Target, phosphate-specific transport system accessory protein PhoU from Cyanobacteriota (possibly one domain of it): MTRQHFLQDLDDTRSELIWMGSLALMALDDALTALVRSDIAAAQRVKQLEAEVDALNRTIYERCLALINLQAPVARDLRYITAILEAIVDLERVSDYADDIADVALALSGKPLPPFIDQFAAMGERTAEMLRTARESWVHLDRQTGLGVRAMDDAVDADYLRLFSNLSALLEQEPPPDSAVPLNLVLVCKFLERIADHAVNVAEQAAFAAP

Starting binder, a 70-residue minibinder: DEIFREFLRELQRFASVFAESRDRRYRAELFAEFQEIISRFSAARAAGDEDEQRRALREFIDLVEEAERR

Predicted starting complex, target first:
């Protein structure tokens, strides 16, 4: 394999990683729609998107191993390939958590949601912006964009604490409400916090890969 | 309401264990069992049935401990 073909294969692999990030974003958006609007069709689209992310994860992984085996890459190329290998793990986790949110949405279908359900949409949008910024750091291989995503996590952490406090207060009311809805929404808080953590990781791998 | 507070503590443990689980089939089983436990606990709480609340809590504790061992 010539150096030119190798570099083209690396660029193609990055393009597939960026597309994987787009699929994960679509899964998160549909999961939030499923939850906030009780949209069963959106929940089913998340499952299809998660399967596409899983398939692409395997394709990118196999391509990276082939590039390492065929070319014995120099340190710079190995750093780049390693960053991609770590980023696909994180993006697969994002799609898994989006699928988990969709499962909660299906479990809650037909039940009244708390008046603060729009705060979940707001937390989800901040999390999606972190993931979009992480994807942009791979599009441009921009170290500063990649390093900037961690600071965005503070707002998501604050959302987590506020929503958990609201859910706890709702659950402690007398007489007690139907507890199934807020108990399930505690899981959603965790899933969104995990997605934000993975978005930071994806962005920091882009910074690591940047020249 | 000490039963409920214990249940909420177990829920936080469950959320962490479930989020860290990587086996898709096992995660589906955990989620199904969680939904069953939540349904029974919620109904028992609405009915003021302390015995059933304690049974659901015990099952939840057992579920979380089993998941942590995996």
């Amino acid at each position: 394999m010539t150096r030119q073909h190798f570099l083209q294969d690396l660029d193609d692999t990055r393009s597939e990683l960026i597309w994987m990030g787009s699929l994960a974003l679509m899964a998160l958006d549909d999961a939030l729609t499923a939850l906030v609007r009780s949209d069963i069709a959106a929940a089913q689209r998340v499952k299809q998107l998660e399967a596409e992310v899983d398939a692409l994860n395997r394709t990118i992984y196999e391509r990276c191993l082939a590039l390492i085996n065929l070319q014995a890459p120099v340190a710079r190329d190995l750093r780049y390939i390693t960053a991609i290998l770590e980023a696909i793990v994180d993006l697969e986790r994002v799609s898994d958590y989006a699928d988990d949110i969709a499962d909660v949405a299906l479990a809650l279908s037909g039940k009244p949601l708390p008046p603060f359900i729009d705060q979940f949409a707001a937390m989800g949008e901040r999390t999606a912006e972190m993931l979009r910024t992480a994807r942009e750091s791979w599009v441009h291989l921009d170290r500063q964009t990649g390093l900037g995503v961690r600071a965005m996590d503070d707002a998501v952490d604050a959302d987590y604490l506020r929503l958990f406090s609201n859910l706890s207060a709702l659950l402690e009311q007398e007489p007690p409400p139907d507890s199934a809805v807020p108990l399930n929404l505690v899981l959603v808080c965790k899933f969104l916090e995990r997605i934000a953590d993975h978005a930071v990781n994806v962005a920091e791998q882009a910074a690591f890969a940047a020249p | 309401d000490e039963i409920f507070r214990e249940f909420l503590r177990e829920l936080q443990r469950f959320a962490s264990v479930f989020a860290e689980s990587r086996d898709r089939r096992y995660r589906a089983e955990l989620f199904a069992e969680f939904q069953e436990i939540i349904s029974r606990f919620s109904a028992a709480r609405a009915a003021g049935d302390e015995d059933e609340q304690r049974r659901a809590l015990r099952e939840f504790i057992d579920l979380v401990e089993e998941a942590e061992r995996r």

No binding was measured in this work; the structures and the effects of every substitution alike are computed predictions.

## Mutant 1: R24K and F34Q

Both substitutions fell in the binder's second helix. In the starting design, binder Arg24 formed salt bridges with target Glu50 and Asp54, while binder Phe34 packed against target Leu187. Should R24K and F34Q be made together, recognition of the target was predicted to improve, and both were carried into the working design. Lys24 kept the two salt bridges and added target Glu92 and Asp96, whereas Gln34 made only marginal contact with Leu187. Lysine's positive charge suits this acidic patch, which may have contributed, but the pair was not separated, so neither substitution can be credited alone.

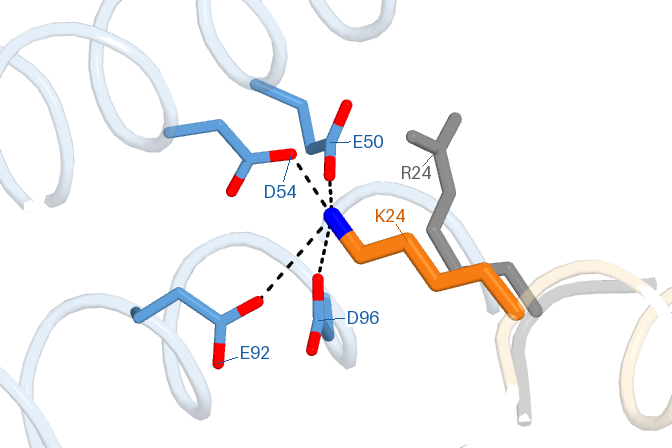
Close-up of R24K, with the old side chain in gray, the new one in orange and target residues Glu50, Asp54, Glu92 and Asp96 in blue. The close-ups each come from a single predicted structure, whose polar contacts are dashed; the discussion ignores those that don't recur across predictions.

## Mutant 2: F18L

Binder Phe18, near the end of the first helix, packed against target Asp100 and Phe191 in the working design. If the binder were edited by F18L, it was predicted to bind the target far less strongly, and Phe18 was retained. Leu18 still packed against Phe191 but no longer against Asp100. Nearby, binder Glu20 lost its salt bridge with target Arg194, and binder Phe14 lost its packing on target Leu187. Leucine is smaller than phenylalanine and has no aromatic ring, so it probably filled this part of the interface less well.

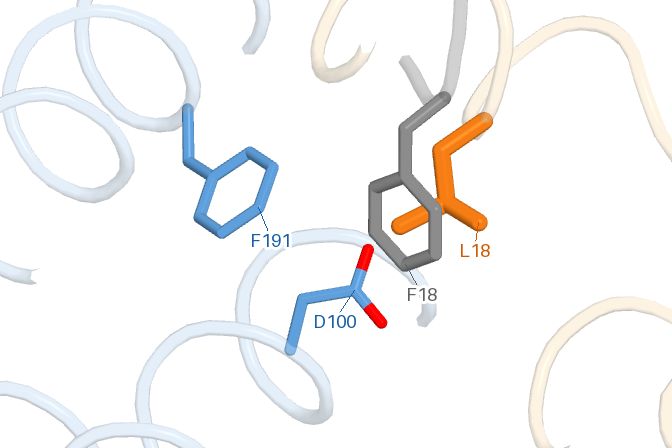
Close-up of F18L beside target residues Asp100 and Phe191.

## Mutant 3: F18H

The same binder position, Phe18 against target Asp100 and Phe191, was next given a histidine. For variant F18H, predicted target affinity was much lower than that of the working design, which stayed as it was. His18 made only slight contact with Asp100 and Phe191, although binder Gln12 gained a hydrogen bond to target Tyr160. Histidine is aromatic but smaller and more polar than phenylalanine, which plausibly made it a poorer partner for the hydrophobic ring of Phe191.

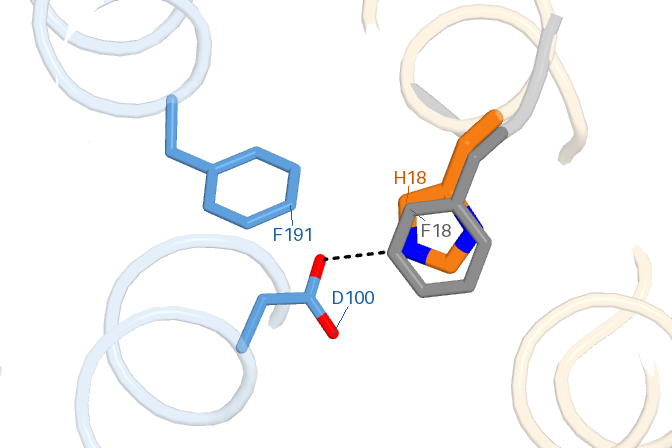
Close-up of F18H beside target residues Asp100 and Phe191.

## Mutant 4: A19M

Binder Ala19, next to Phe18 in the first helix, packed against target Tyr97 and Arg194, and its backbone hydrogen-bonded to target Arg93 and Tyr97. A19M was predicted to render the binder more potent at binding the target, and Met19 entered the working design. The new side chain packed against target Tyr97, Lys190, Phe191 and Arg194. The backbone bond to Tyr97 remained while the one to Arg93 was lost, as was binder Phe14's packing on target Leu187. The likely reason is size: methionine offers a longer hydrophobic side chain that covers more of the target than alanine's methyl group.

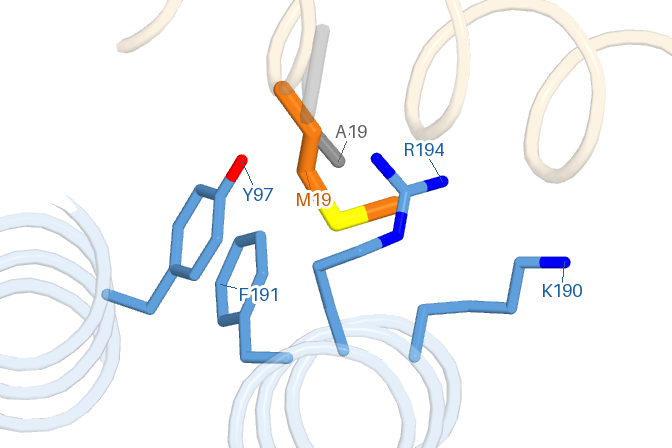
Close-up of A19M beside target residues Tyr97, Lys190, Phe191 and Arg194.

## Mutant 5: I38A

Binder Ile38, in the second helix, packed against target Ala180 and Leu183. Predicted summary for I38A: a setback, and Ile38 was kept. Ala38 retained only a trace of contact with Leu183, and binder Ser42 no longer packed against Ala180. Alanine is much smaller than isoleucine, so the substitution probably left this hydrophobic patch poorly covered.

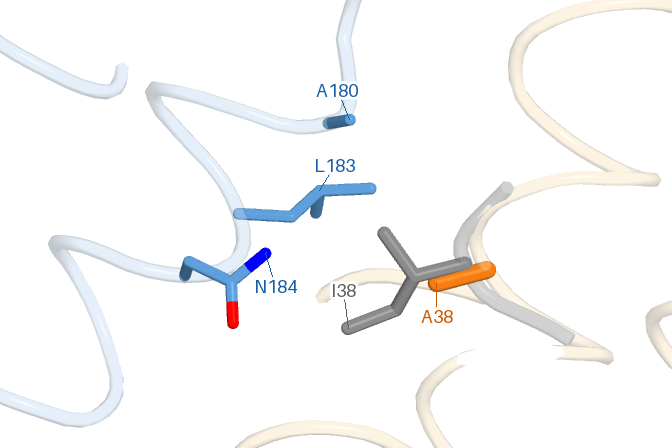
Close-up of I38A beside target residues Ala180, Leu183 and Asn184.

## Mutant 6: Q12L and R27K

Binder Gln12, in the first helix, packed against target Phe164, and binder Arg27, in the second, formed a salt bridge with target Asp100. In mutant Q12L and R27K, target binding was predicted to be preserved; the working design was not changed. Leu12 packed against target Lys190 as well as Phe164, and Lys27 maintained the salt bridge with Asp100. Lysine carries the same positive charge as arginine, which probably explains why that contact survived.

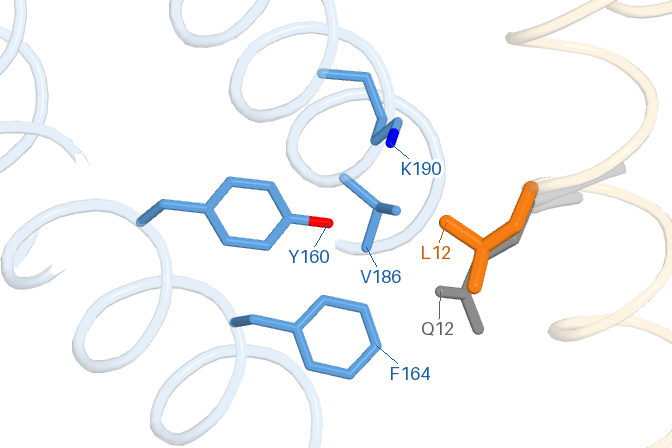
Close-up of Q12L, from the mutant that also carried R27K, beside target residues Tyr160, Phe164, Val186 and Lys190.

## Mutant 7: Q12L

Here Q12L was made alone, replacing the binder glutamine that packed against target Phe164. Should Q12L be made, recognition of the target was predicted to continue unaltered, and Gln12 stayed in the working design. Leu12 packed against both Phe164 and Lys190, as it had alongside R27K. Leucine is more hydrophobic than glutamine, but the extra packing brought no predicted gain, and the contacts do not show why.

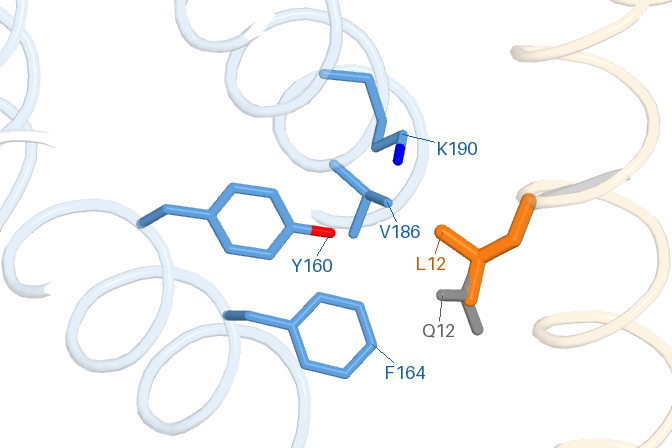
Close-up of Q12L as a single substitution, beside target residues Tyr160, Phe164, Val186 and Lys190.

## Mutant 8: A46R

Binder Ala46, towards the end of the second helix, had no steady contact with the target. If the binder were edited by A46R, it was predicted to bind the target just as strongly, so Ala46 was retained. Arg46 formed a salt bridge with target Asp178, a pairing of opposite charges. Its benefit may have been offset by the cost of restraining a long, flexible side chain, though the contacts alone cannot establish this.

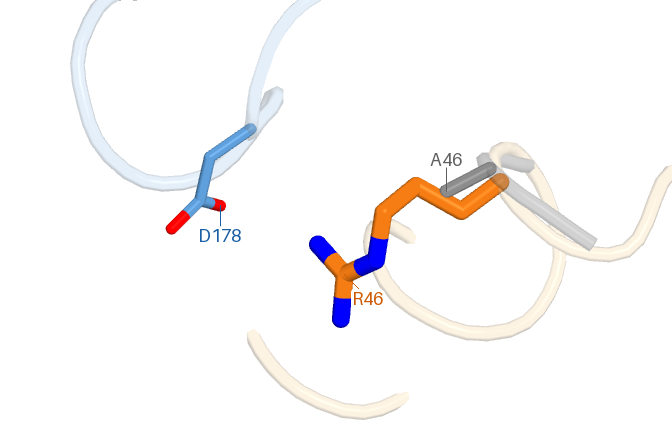
Close-up of A46R beside target residue Asp178.

## Mutant 9: L11Y and Q35D

Binder Leu11, in the first helix, packed against target Leu183, Val186 and Leu187. Binder Gln35, in the second, hydrogen-bonded to target Asn184. For variant L11Y and Q35D, predicted target affinity was lower than that of the working design, which was left unchanged. Tyr11 kept its packing on Leu183 and Leu187 and gained a hydrogen bond to the backbone of Leu183, but it lost Val186. Asp35 still hydrogen-bonded to Asn184. Tyrosine's bulk and polar hydroxyl may fit this hydrophobic patch less well than leucine, but Q35D could equally have contributed.

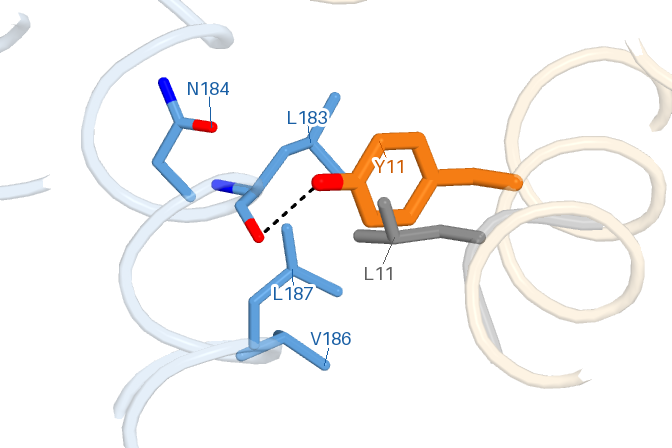
Close-up of L11Y beside target residues Leu183, Asn184, Val186 and Leu187.

## Mutant 10: L11V and R27M

Binder Leu11 was again the residue packed against target Leu183, Val186 and Leu187, and binder Arg27 the one in a salt bridge with target Asp100. L11V and R27M together were predicted to render the binder far less potent at binding the target, and neither was adopted. Val11 packed against the same three residues, but Met27 had no steady target contact. Binder Met19 also lost its contacts with target Tyr97 and Lys190. Methionine is uncharged and cannot replace the salt bridge, a probable part of the loss, although the two substitutions were not tested apart.

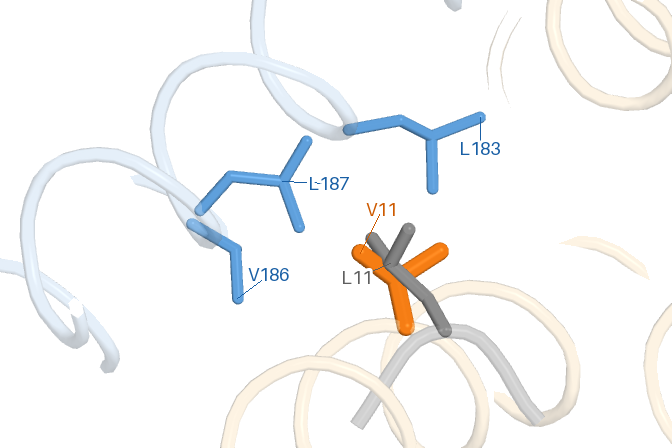
Close-up of L11V beside target residues Leu183, Val186 and Leu187.

## Mutant 11: F31L and I38L

Both positions lie in the binder's second helix. Phe31 packed against target Asp103 and Val104, and Ile38 against target Ala180 and Leu183. Predicted summary for F31L and I38L: a large setback, with both original residues kept. Leu31 packed against Asp103 only, and Leu38 against Leu183 only. Each substitution therefore gave up a hydrophobic contact. Leucine is smaller than phenylalanine, which may account for the loss at position 31, but the share of each substitution is unknown.

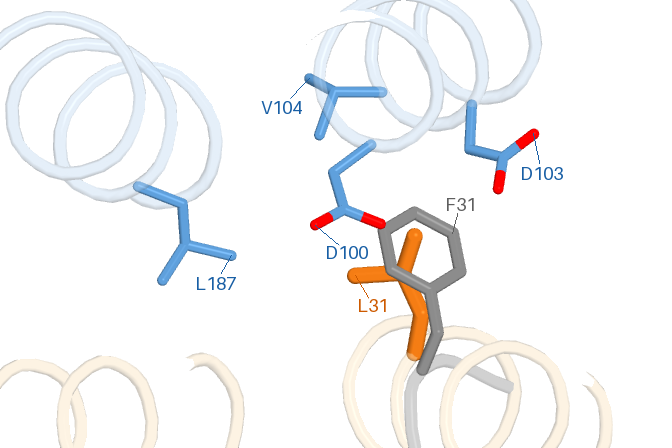
Close-up of F31L beside target residues Asp100, Asp103, Val104 and Leu187.

## Mutant 12: F7I and Q12L

Both substitutions were in the first helix, where binder Phe7 packed against target Leu183 and binder Gln12 against target Phe164. In mutant F7I and Q12L, target binding was predicted to be preserved, and the working design stood. Ile7 had no steady contact with the target, while Leu12 packed against Phe164 and Lys190. Isoleucine is smaller than phenylalanine, which fits the lost contact; the prediction suggests that Phe7's packing on Leu183 was not critical.

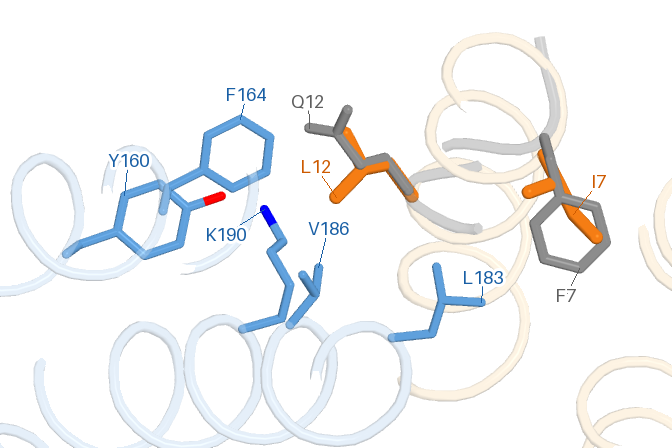
Close-up of F7I and Q12L beside target residues Tyr160, Phe164, Leu183, Val186 and Lys190.

## Mutant 13: F18V

Valine was placed at binder position 18, where Phe18 packed against target Asp100 and Phe191. Should F18V be made, recognition of the target was predicted to deteriorate, and Phe18 remained. Val18 had no steady contact with the target. Elsewhere, binder Phe4 gained packing on target Pro182 and Leu183, but binder Arg45 lost its hydrogen bond to the backbone of target Leu171. Valine is probably too small to replace phenylalanine's broad hydrophobic surface here.

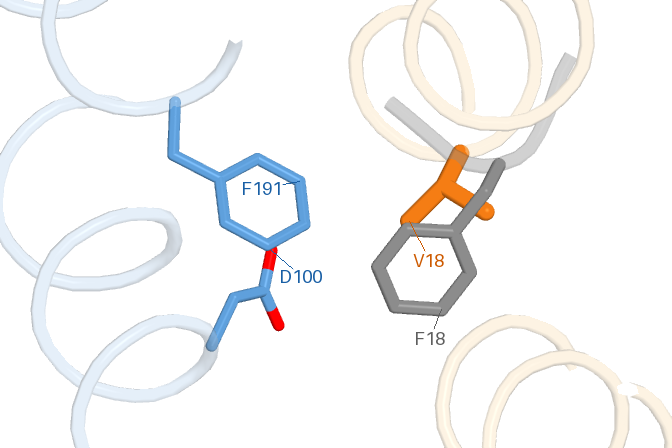
Close-up of F18V beside target residues Asp100 and Phe191.

## Mutant 14: F14L and R22Y

Binder Phe14, in the first helix, made only minor contact with target Leu187. Binder Arg22, in the loop between the helices, packed against target Arg93 despite their like charges. If the binder were edited by F14L and R22Y, it was predicted to bind the target just as strongly, and neither substitution was taken up. Leu14 had no steady target contact, and Tyr22 still packed against Arg93. Removing the like charge might have been expected to help, but no net gain was predicted.

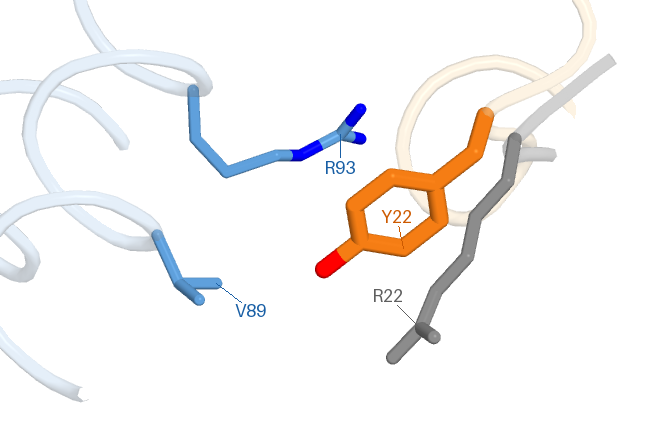
Close-up of R22Y beside target residues Val89 and Arg93.

## Mutant 15: F4L and S16D

Binder Phe4, near the start of the first helix, packed against target Leu171 and Glu172. Binder Ser16, later in that helix, had no steady target contact. For variant F4L and S16D, predicted target affinity was higher than that of the working design, and both substitutions were carried forward. Leu4 packed against Leu171 alone, and Asp16 formed a salt bridge with target Lys190. Binder Leu8 also gained packing on Leu171, and binder Gln12 a hydrogen bond to target Tyr160. The new pairing of opposite charges may have helped, but the two substitutions were not separated.

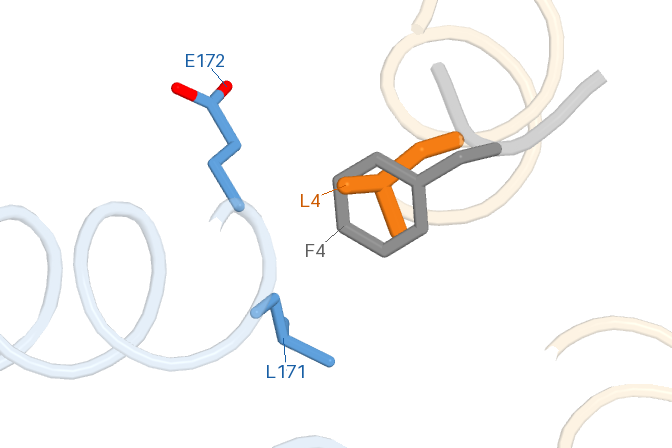
Close-up of F4L beside target residues Leu171 and Glu172.

## Mutant 16: L4I and D16L

The same two positions were changed together, with binder Leu4 packed against target Leu171 and binder Asp16 in a salt bridge with target Lys190. L4I and D16L were predicted to render the binder neither more nor less potent at binding the target, and the working design was kept. Ile4 still packed against Leu171. Leu16 lost the salt bridge, as an uncharged side chain must, and made only slight contact with target Arg194. The salt bridge may therefore matter little, unless L4I compensated for its loss.

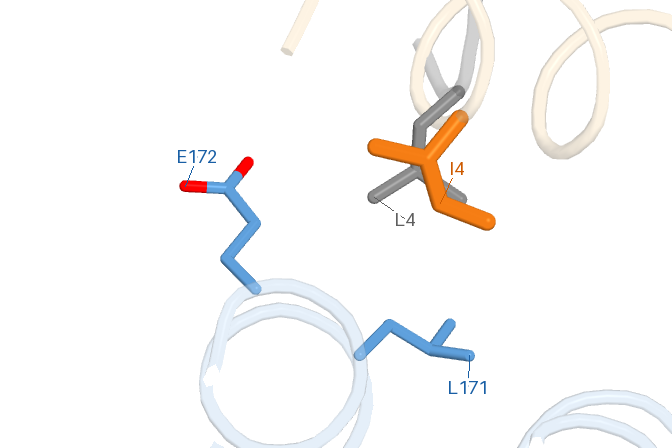
Close-up of L4I beside target residues Leu171 and Glu172.

## Final design

The best design overall was mutant 15, which carried R24K, F34Q, A19M, F4L and S16D. Its predicted binding was far better than that of the starting design, and its interface was modelled with confidence.

Final binder: DEILREFLRELQRFADVFMESRDKRYRAELFAEQQEIISRFSAARAAGDEDEQRRALREFIDLVEEAERR

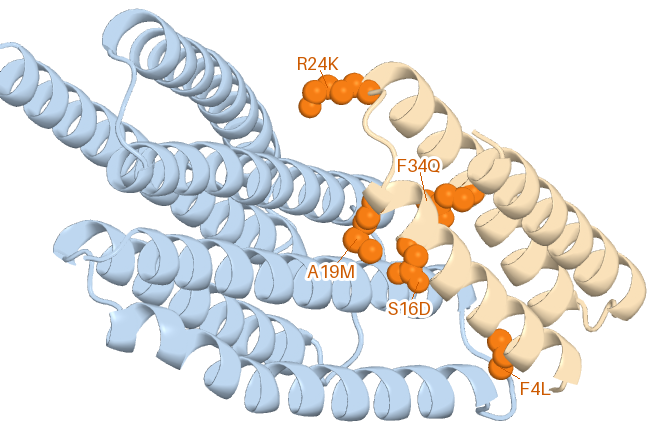
The whole final complex, with the target in pale blue, the binder in pale orange and the side chains that differ from the start as orange spheres.

## What this target favors in a binder

The predictions favor a large aromatic side chain at binder position 18, facing target Asp100 and Phe191: leucine, histidine and valine all fell short of phenylalanine. At position 19, they favor a long hydrophobic side chain such as methionine, which reaches Tyr97, Lys190, Phe191 and Arg194. Position 38 needs a bulky hydrophobic residue against Ala180 and Leu183. Isoleucine served well and alanine did not, while leucine was tried only alongside F31L.

Positive charge suits the target's acidic residues. Lysine at position 24 addressed Glu50 and Asp54, and either arginine or lysine at position 27 could pair with Asp100. Losing that charge, or trimming Phe31 or Leu11, is best avoided, although the evidence for each comes from paired substitutions.

Positions 7, 12, 14, 22 and 46 appeared tolerant of the changes tried, and position 4 accepted either leucine or isoleucine in the final setting. An added contact was no guarantee of a gain, as Q12L and A46R showed. The predictions therefore favor protecting the hydrophobic core around Phe18, Met19 and Ile38 before adding charged contacts at the edge.